# Mutating a minibinder against a transcriptional regulator

The target was a transcriptional regulator, possibly a single domain of it, and the binder was an 87-residue minibinder.

Target sequence: MKTPRRQTLENRAARLGLRLSEAGLHVKMEAANNCEAMPRWELSDGKYQDSLCGYATLAEVSEALDHKEIMAEL

Starting design: MSVKDVIKRELEYGQKKAEKAGGKEESARRIKNQAADMKEILRKKGLMDESDKKLDNQIDKAADAVVEAIKKGEKSAKKPIAKILDA

Predicted complex (target, then binder):
């Protein structure tokens, strides 16, 4: 069962045409190649792999969604 | 919030995100990619057409200011971003 915070963020992502999921192999490998913290979460748009972003925490996901919502609301 | 205010906020946030990379070259590449992506979004929304050379140039120069801040180890490019975009 998903936590309420996770479900809320999944719903916010879906409203932007994005999918929040647990970090997959490609996102983790990219983080390792760039000497970054291992992501636990990813946002994808299903269209461009370059826009796929990994996040270590749901707080980082929330911040990313805040900024995407601002751009969308223009 | 104006288009230029949003661009300022996005570039400031972009520096924070880009500096998670372990090297300054990758950080700079991410800032340049962010600037290009932002321009594409603005064009799709009708907020910057192909004839709007001023805003196009201002975004590029503001992104360059972020790259320079990263090279200098400065955590914020807020002032030069605003100077460029408010000009």
């Amino acid at each position: 069962m998903k936590t309420p915070r996770r479900q809320t963020l999944e719903n916010r992502a879906a409203r932007l045409g994005l999918r929040l999921s647990e970090a997959g192999l490609h996102v983790k490998m990219e983080a390792a190649n760039n000497c970054e913290a291992m992501p636990r979460w990813e946002l994808s748009d299903g269209k461009y792999q370059d826009s796929l972003c990994g996040y270590a925490t749901l707080a980082e996901v929330s911040e990313a969604l805040d900024h995407k919502e601002i751009m969308a609301e223009l | 919030m104006s288009v230029k205010d949003v661009i300022k906020r996005e570039l400031e946030y972009g520096q924070k995100k880009a500096e998670k990379a372990g090297g300054k070259e990758e950080s700079a590449r991410r800032i340049k990619n962010q600037a290009a992506d932002m321009k594409e979004i603005l064009r799709k929304k009708g907020l910057m057409d192909e004839s709007d050379k001023k805003l196009d140039n201002q975004i590029d120069k503001a992104a360059d200011a972020v790259v320079e801040a990263i090279k200098k180890g400065e955590k914020s490019a807020k002032k030069p971003i605003a100077k460029i975009l408010d000009a």

All structures and binding outcomes described here were computed, and none was measured.

The starting design met the target mainly through its first two helices. On helix 1, Val6 lay against target Ile70 and Leu74, Glu10 hydrogen-bonded to target His67 and touched Met71, and Tyr13 rested on target Glu63 and His67. Binder Lys16 and Lys20 formed salt bridges with target Glu63 and Glu60. In the following loop, Gly22 made a backbone hydrogen bond with target Asn34.

On helix 2, Glu26 touched target Asn34, Arg30 paired with target Glu36, and Met38 and Ile41 contacted target Met71. Binder Lys45 hydrogen-bonded to the backbone of target Ala72 and Leu74, and loop residue Leu47 also met that leucine. This design was the first baseline, the best design so far, on which each variant was built and against which it was compared.

## E10M + L47R

For the E10M + L47R variant, predicted binding deteriorated sharply, and no reliable pose emerged. Methionine could not reproduce Glu10's hydrogen bond to target His67, while Arg47 placed a charge beside hydrophobic target Leu74. Either could have contributed.

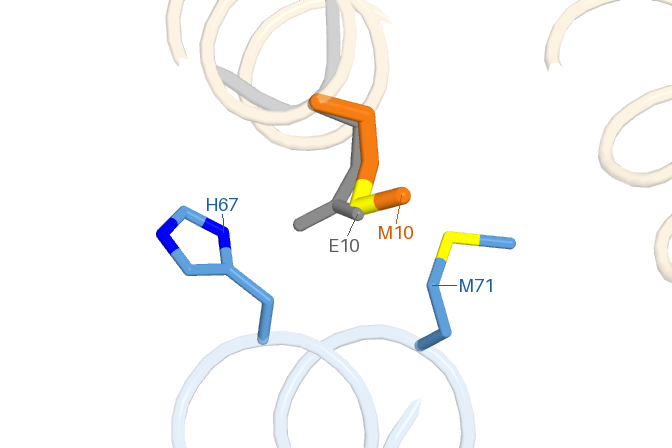
E10M overlaid on the earlier pose near target His67 and Met71, with the old side chain gray, the new one orange and target residues blue. Here and below, any dashes link polar atoms that lie close in one sampled model; the text counts only contacts that most of the models share.

## K17R + M38I + L47F

The predicted affinity conferred by K17R + M38I + L47F exceeded the baseline's. On helix 1, Lys17 had made no consistent contact. Arg17 hydrogen-bonded to target Ser51 and the Gly54 backbone, lay against Tyr55 and formed a salt bridge with Glu60. Its broad guanidinium group can serve several partners at once, making it the likeliest contributor, although it was not tested alone.

Ile38 gave up steady contact with target Met71, and Phe47 kept the contact with target Leu74. Elsewhere, binder Tyr13 reached target Ala64, Lys20 gained a backbone hydrogen bond with target Glu36, Arg30 moved from target Glu36 to Leu52, and Glu26 left target Asn34. All three mutations were carried forward.

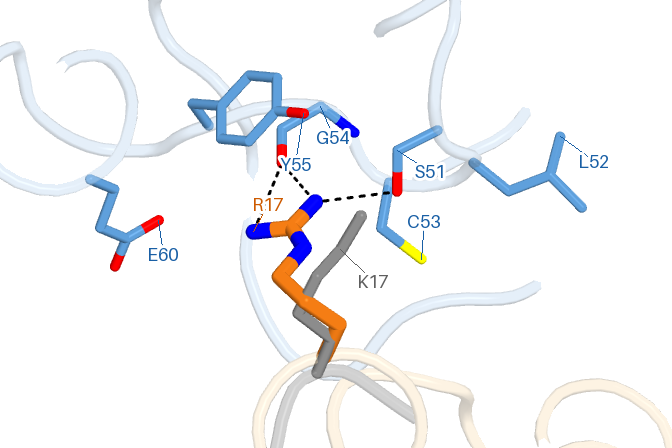
K17R with target Ser51, Gly54, Tyr55 and Glu60.

## M1A + R9Y + Y13E

The computed effect of M1A + R9Y + Y13E was strongly unfavorable, leaving the pose uncertain. Binder Met1 had only grazed target Ile70, and Arg9 had leaned on target His67. Glu13 replaced an aromatic ring with a negative charge near target Glu63, a plausible source of repulsion.

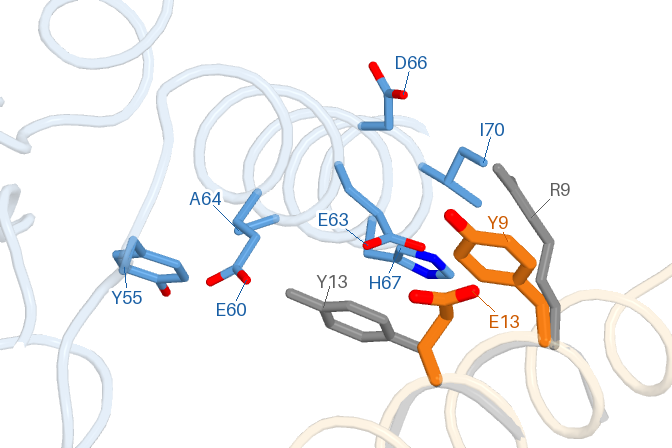
Y13E and R9Y overlaid on the earlier pose near target Glu63, Ala64 and His67.

## R9F + R30M

Swapped into the baseline, R9F + R30M boosted predicted binding. On helix 1, Phe9 kept arginine's contact with target His67 and added Ile70. On helix 2, Met30 touched target Leu52, as Arg30 had. Both mutations put nonpolar side chains against hydrophobic target residues, which may explain the gain, but their shares could not be separated. Both joined the baseline.

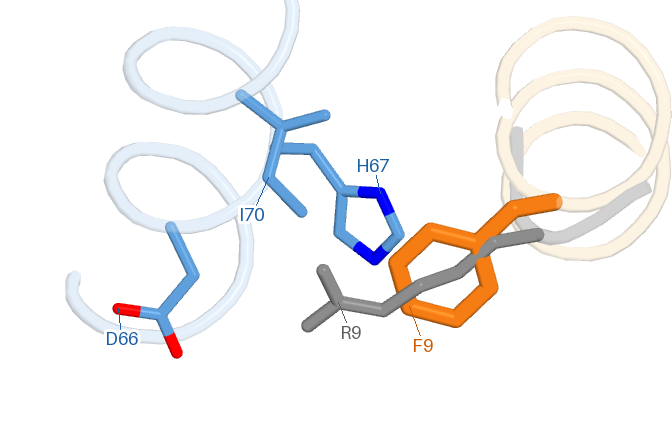
R9F with target Asp66, His67 and Ile70.

## F9W + K20Y + F47R

F9W + K20Y + F47R was predicted to impair binding. Trp9 retained the phenylalanine's contacts and reached target Asp66. Tyr20 touched target Cys53 but traded the salt bridge with Glu60 for a hydrogen bond. Arg47 still met target Leu74, although binder Lys45 lost its bond to that residue's backbone. The added contacts apparently did not repay these losses, and the baseline stood.

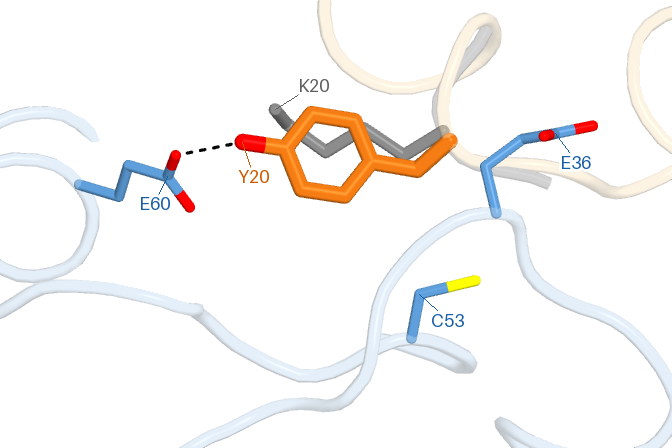
K20Y with target Glu36, Cys53 and Glu60.

## Y13L + A21M

With Y13L + A21M, modelled binding fell steeply, and the binder could not be placed reliably. Leucine may have covered target Glu63, Ala64 and His67 less well than Tyr13 did. Binder loop residue Ala21 had skimmed target Asn34 through Glu36 and Cys53, where methionine might have been crowded.

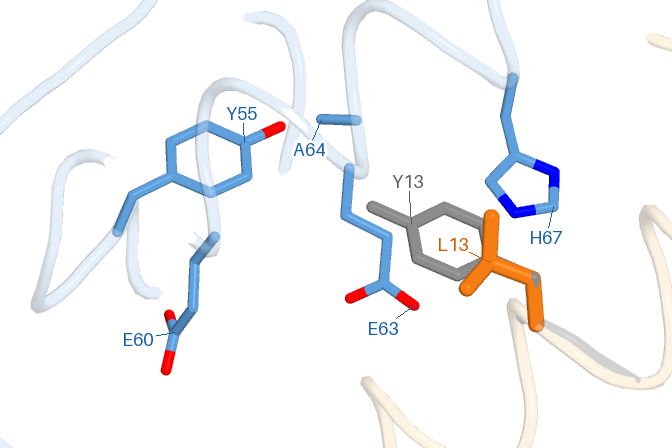
Y13L overlaid on the earlier pose near target Glu63, Ala64 and His67.

## V6I + Y13A + R17Q

The expected affinity of V6I + Y13A + R17Q trailed the baseline's by far, with no dependable pose. Ile6 added bulk beside target Ile70 and Leu74, and Ala13 removed the ring. Neutral Gln17 could not replace Arg17's salt bridge to target Glu60, part of a network that in this baseline also included the target Leu52 backbone.

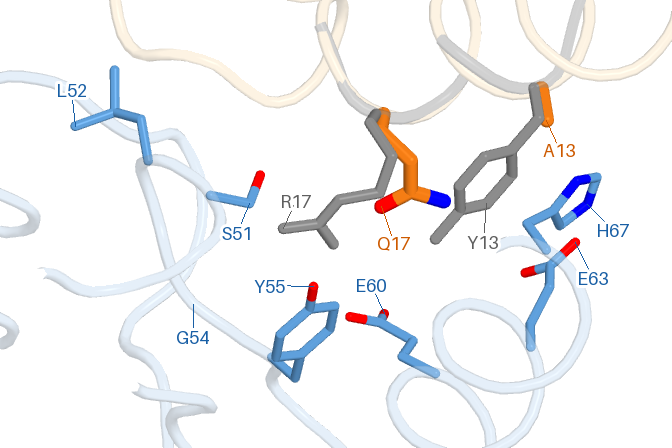
R17Q and Y13A overlaid on the earlier pose near target Tyr55, Glu60, Glu63 and His67.

## E10Q + E26L + I41W

The predicted effect of E10Q + E26L + I41W was heavily unfavorable. Gln10 hydrogen-bonded to the backbone of target His67, altering the bond Glu10 had made. Leu26 kept the glutamate's contact with target Leu52 and added Asn34. Trp41 stayed on target Met71, bonded to its backbone and reached Ala72. Binder Lys16 settled against target Glu63, while Lys45 no longer rested on target Leu74. These contacts did not readily explain so large a loss.

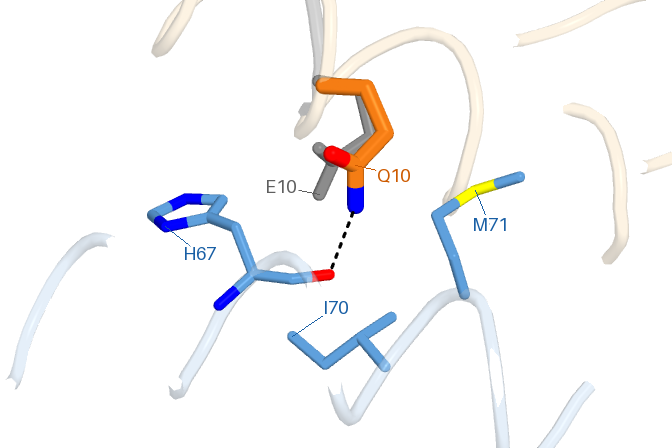
E10Q with target His67, Ile70 and Met71.

## A21S + K45R + F47R

Introducing A21S + K45R + F47R severely impaired predicted binding and left the placement in doubt. Ser21 added a hydroxyl close to the target. Arg45 and Arg47 replaced binder residues that had held target Leu74, and their bulky, charged tips may have suited that hydrophobic chain end poorly.

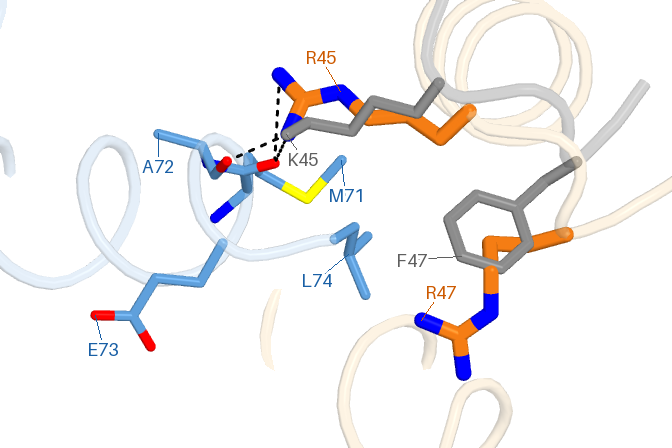
K45R and F47R with target Met71, Ala72, Glu73 and Leu74.

## V6E + K45M

V6E + K45M was computed to weaken binding greatly, and the binder adopted a different pose. Glu6 met target Leu25 instead of Ile70 and Leu74, and Met45 met target Gly24 and Lys28 instead of Ala72 and Leu74. Charging a hydrophobic contact while removing lysine's hydrogen-bonding amine probably undermined the original site.

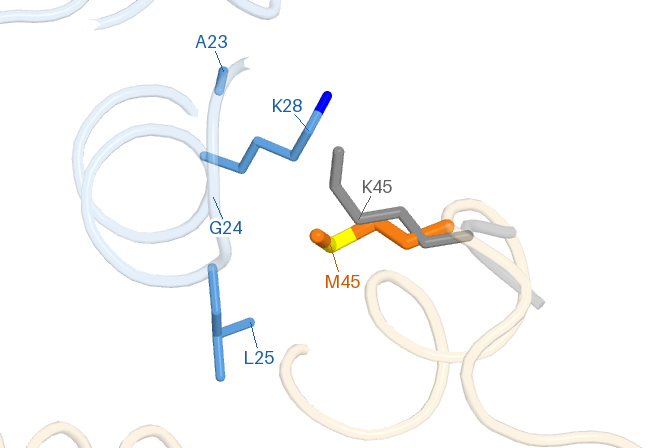
K45M near target Gly24, Leu25 and Lys28, with the old binder overlaid on the new pose.

## I41V + K53D

For I41V + K53D, predicted binding persisted essentially unchanged. The smaller Val41 still reached target Met71, and binder position 53, on helix 3, made no consistent contact as either lysine or aspartate. Neither mutation was carried forward.

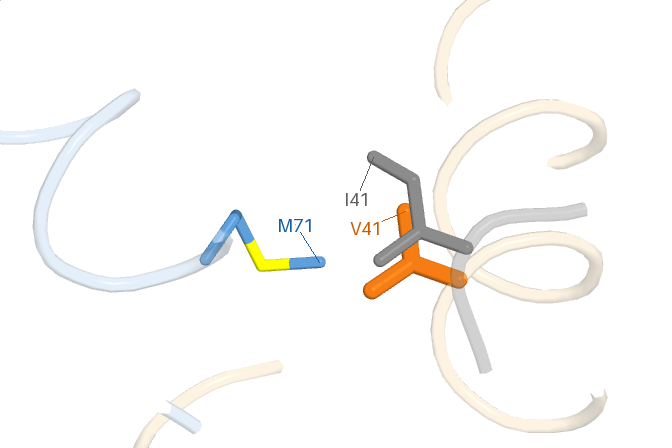
I41V with target Met71.

## R17F + E26N

The modelled affinity of R17F + E26N fell far short of the baseline's. Phe17 lay against target Ser51 and Tyr55 but lost arginine's hydrogen bonds and salt bridge, suggesting that filling this space was not enough. Asn26 left target Leu52 and only brushed Asn34.

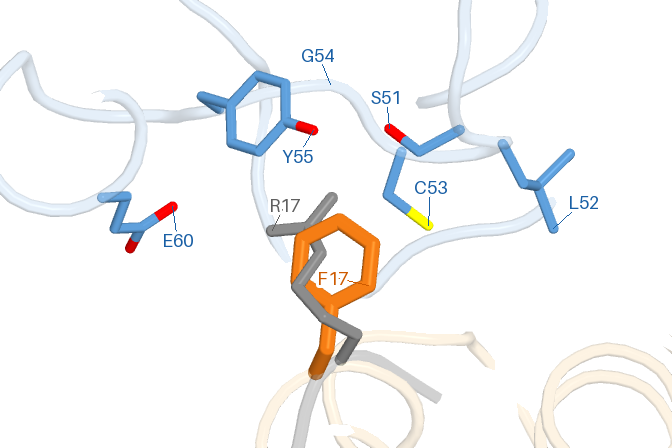
R17F with target Ser51, Tyr55 and Glu60.

## E10K + Y13F + R17K

The computed effect of E10K + Y13F + R17K was very unfavorable, and no convincing pose was found. Lys10 reversed the charge beside target His67, Phe13 lacked tyrosine's hydroxyl, and Lys17 restored a residue that had made no lasting contact in the starting design. Whether the conservative Y13F alone would be tolerated remained unknown.

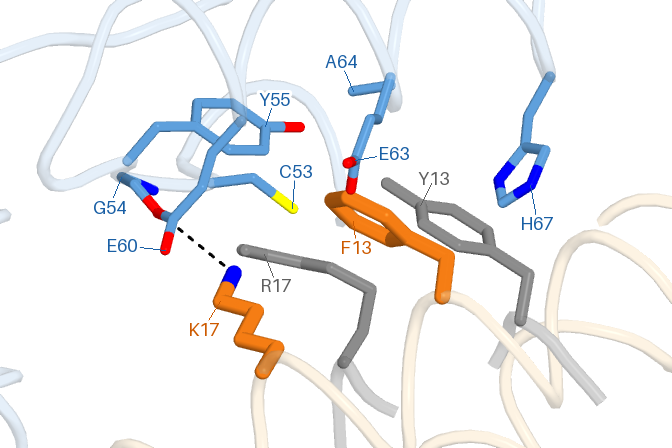
Y13F and R17K with target Tyr55, Glu60, Glu63 and His67.

## R17L + M30Q

Placed in the baseline, R17L + M30Q cut predicted binding substantially. Leu17 kept none of arginine's contacts, and polar Gln30 lost methionine's hold on target Leu52. Binder Tyr13 gained a hydrogen bond to the target Ala64 backbone, apparently too little to offset releasing the target loop from Ser51 to Tyr55.

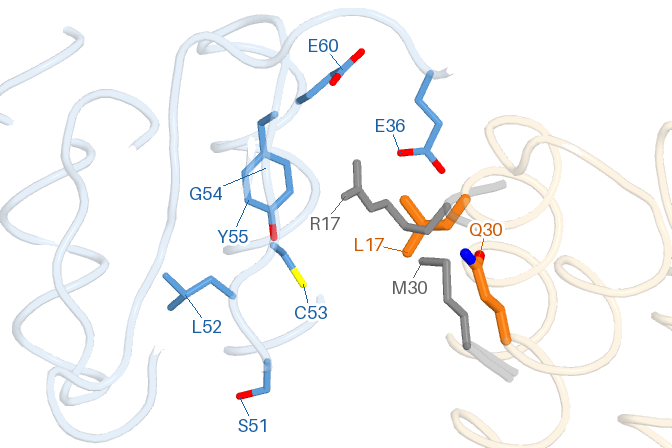
R17L and M30Q with target Ser51, Leu52, Tyr55 and Glu60.

## E10I + Y13L

E10I + Y13L was expected to impair binding markedly, and the pose was unresolved. Both original residues had contacted target His67. Their aliphatic replacements offered neither a side-chain hydrogen bond nor a ring, so added hydrophobicity seemed a poor substitute here.

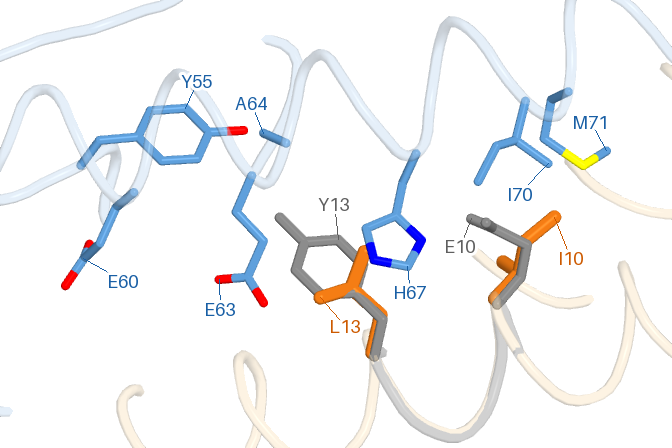
E10I and Y13L overlaid on the earlier pose near target Glu63, His67 and Met71.

## R17H + F47R

For R17H + F47R, predicted binding dropped sharply, without a trustworthy pose. Histidine, shorter and mostly neutral, was unlikely to span target Ser51 and Glu60 as Arg17 had. Arg47 also replaced the nonpolar ring beside target Leu74.

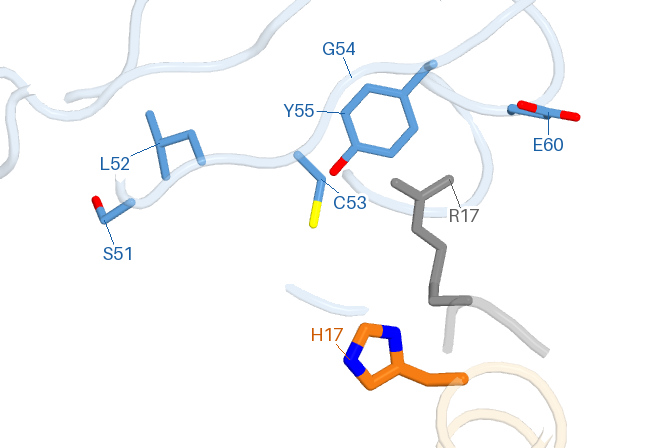
R17H with target Ser51, Tyr55 and Glu60.

## K20E + G23E + F47L

The computed affinity of K20E + G23E + F47L lagged far behind the baseline's, and its placement was uncertain. Glu20 presumably turned attraction to target Glu60 into repulsion. Binder Gly23 had made no regular contact, but glutamate may have strained its loop. Leu47 restored the starting residue.

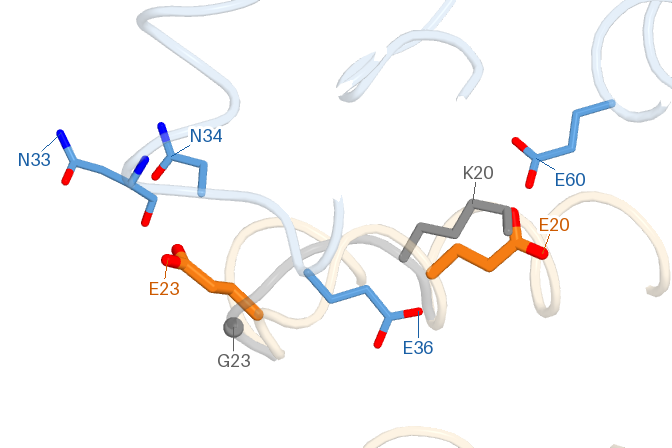
K20E and G23E overlaid on the earlier pose near target Asn34, Glu36 and Glu60.

## Y13K + I38Y + K45R

The modelled effect of Y13K + I38Y + K45R was strongly unfavorable, with no secure pose. Lys13 removed the ring, even though its charge might have suited target Glu63. Tyr38 enlarged a residue that had only grazed target Met71, and Arg45 may have disturbed the bonds to the backbone of target Ala72 and Leu74.

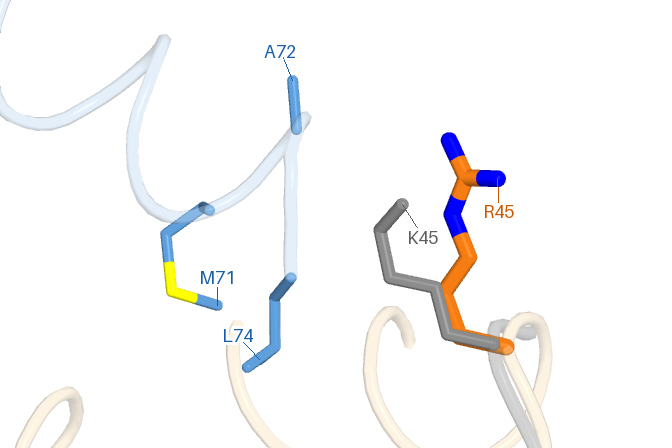
K45R overlaid on the earlier pose near target Met71, Ala72 and Leu74.

## K20M + M30A + F47M

Added to the baseline, K20M + M30A + F47M greatly reduced predicted binding and left the pose unsettled. Met20 could not form the salt bridge with target Glu60, Ala30 was probably too short to reach target Leu52, and Met47 replaced the ring against target Leu74.

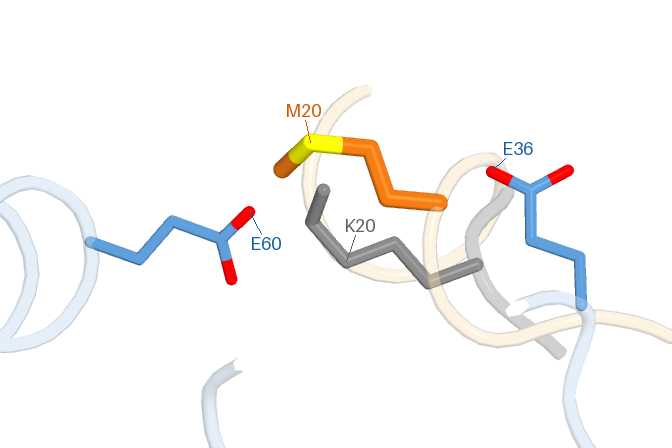
K20M overlaid on the earlier pose near target Glu36 and Glu60.

## The final design

The best design carried R9F + K17R + R30M + M38I + L47F. It was predicted to bind better than the starting design, and its interface was modelled with confidence.

Final sequence: MSVKDVIKFELEYGQKRAEKAGGKEESARMIKNQAADIKEILRKKGFMDESDKKLDNQIDKAADAVVEAIKKGEKSAKKPIAKILDA

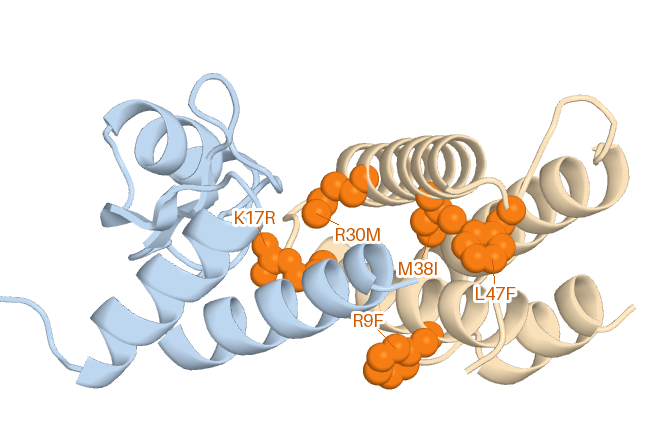
The final complex, with the target pale blue, the binder pale orange and side chains that differ from the start as orange spheres.

## What the predictions favor against this target

Every variant combined mutations, so these preferences were inferred. Binder helix 1 carried much of the interface. The predictions favored Arg17 to link target Glu60 with the loop from Ser51 to Tyr55, Tyr13 over target Glu63, Ala64 and His67, and Glu10 to hydrogen-bond with target His67. Every variant that replaced one of these three fared much worse. Lys16, never mutated, and Lys20 supplied positive charges for target Glu63 and Glu60.

Around that core, the predictions favored nonpolar binder side chains: Val6 and Phe9 at target Ile70, Met30 at target Leu52, isoleucine or valine at position 41 against target Met71, and Phe47 at target Leu74. Binder Lys45 held the backbone at the target's chain end, and Gly22 bonded to target Asn34.

The predictions argued against acidic residues facing the target's glutamates, charges at binder positions 6 and 47, and replacing Lys20 or Lys45, even with arginine at 45. They also disfavored trading salt bridges and hydrogen bonds for bulk, since variants that touched additional target residues could still be predicted to bind less well.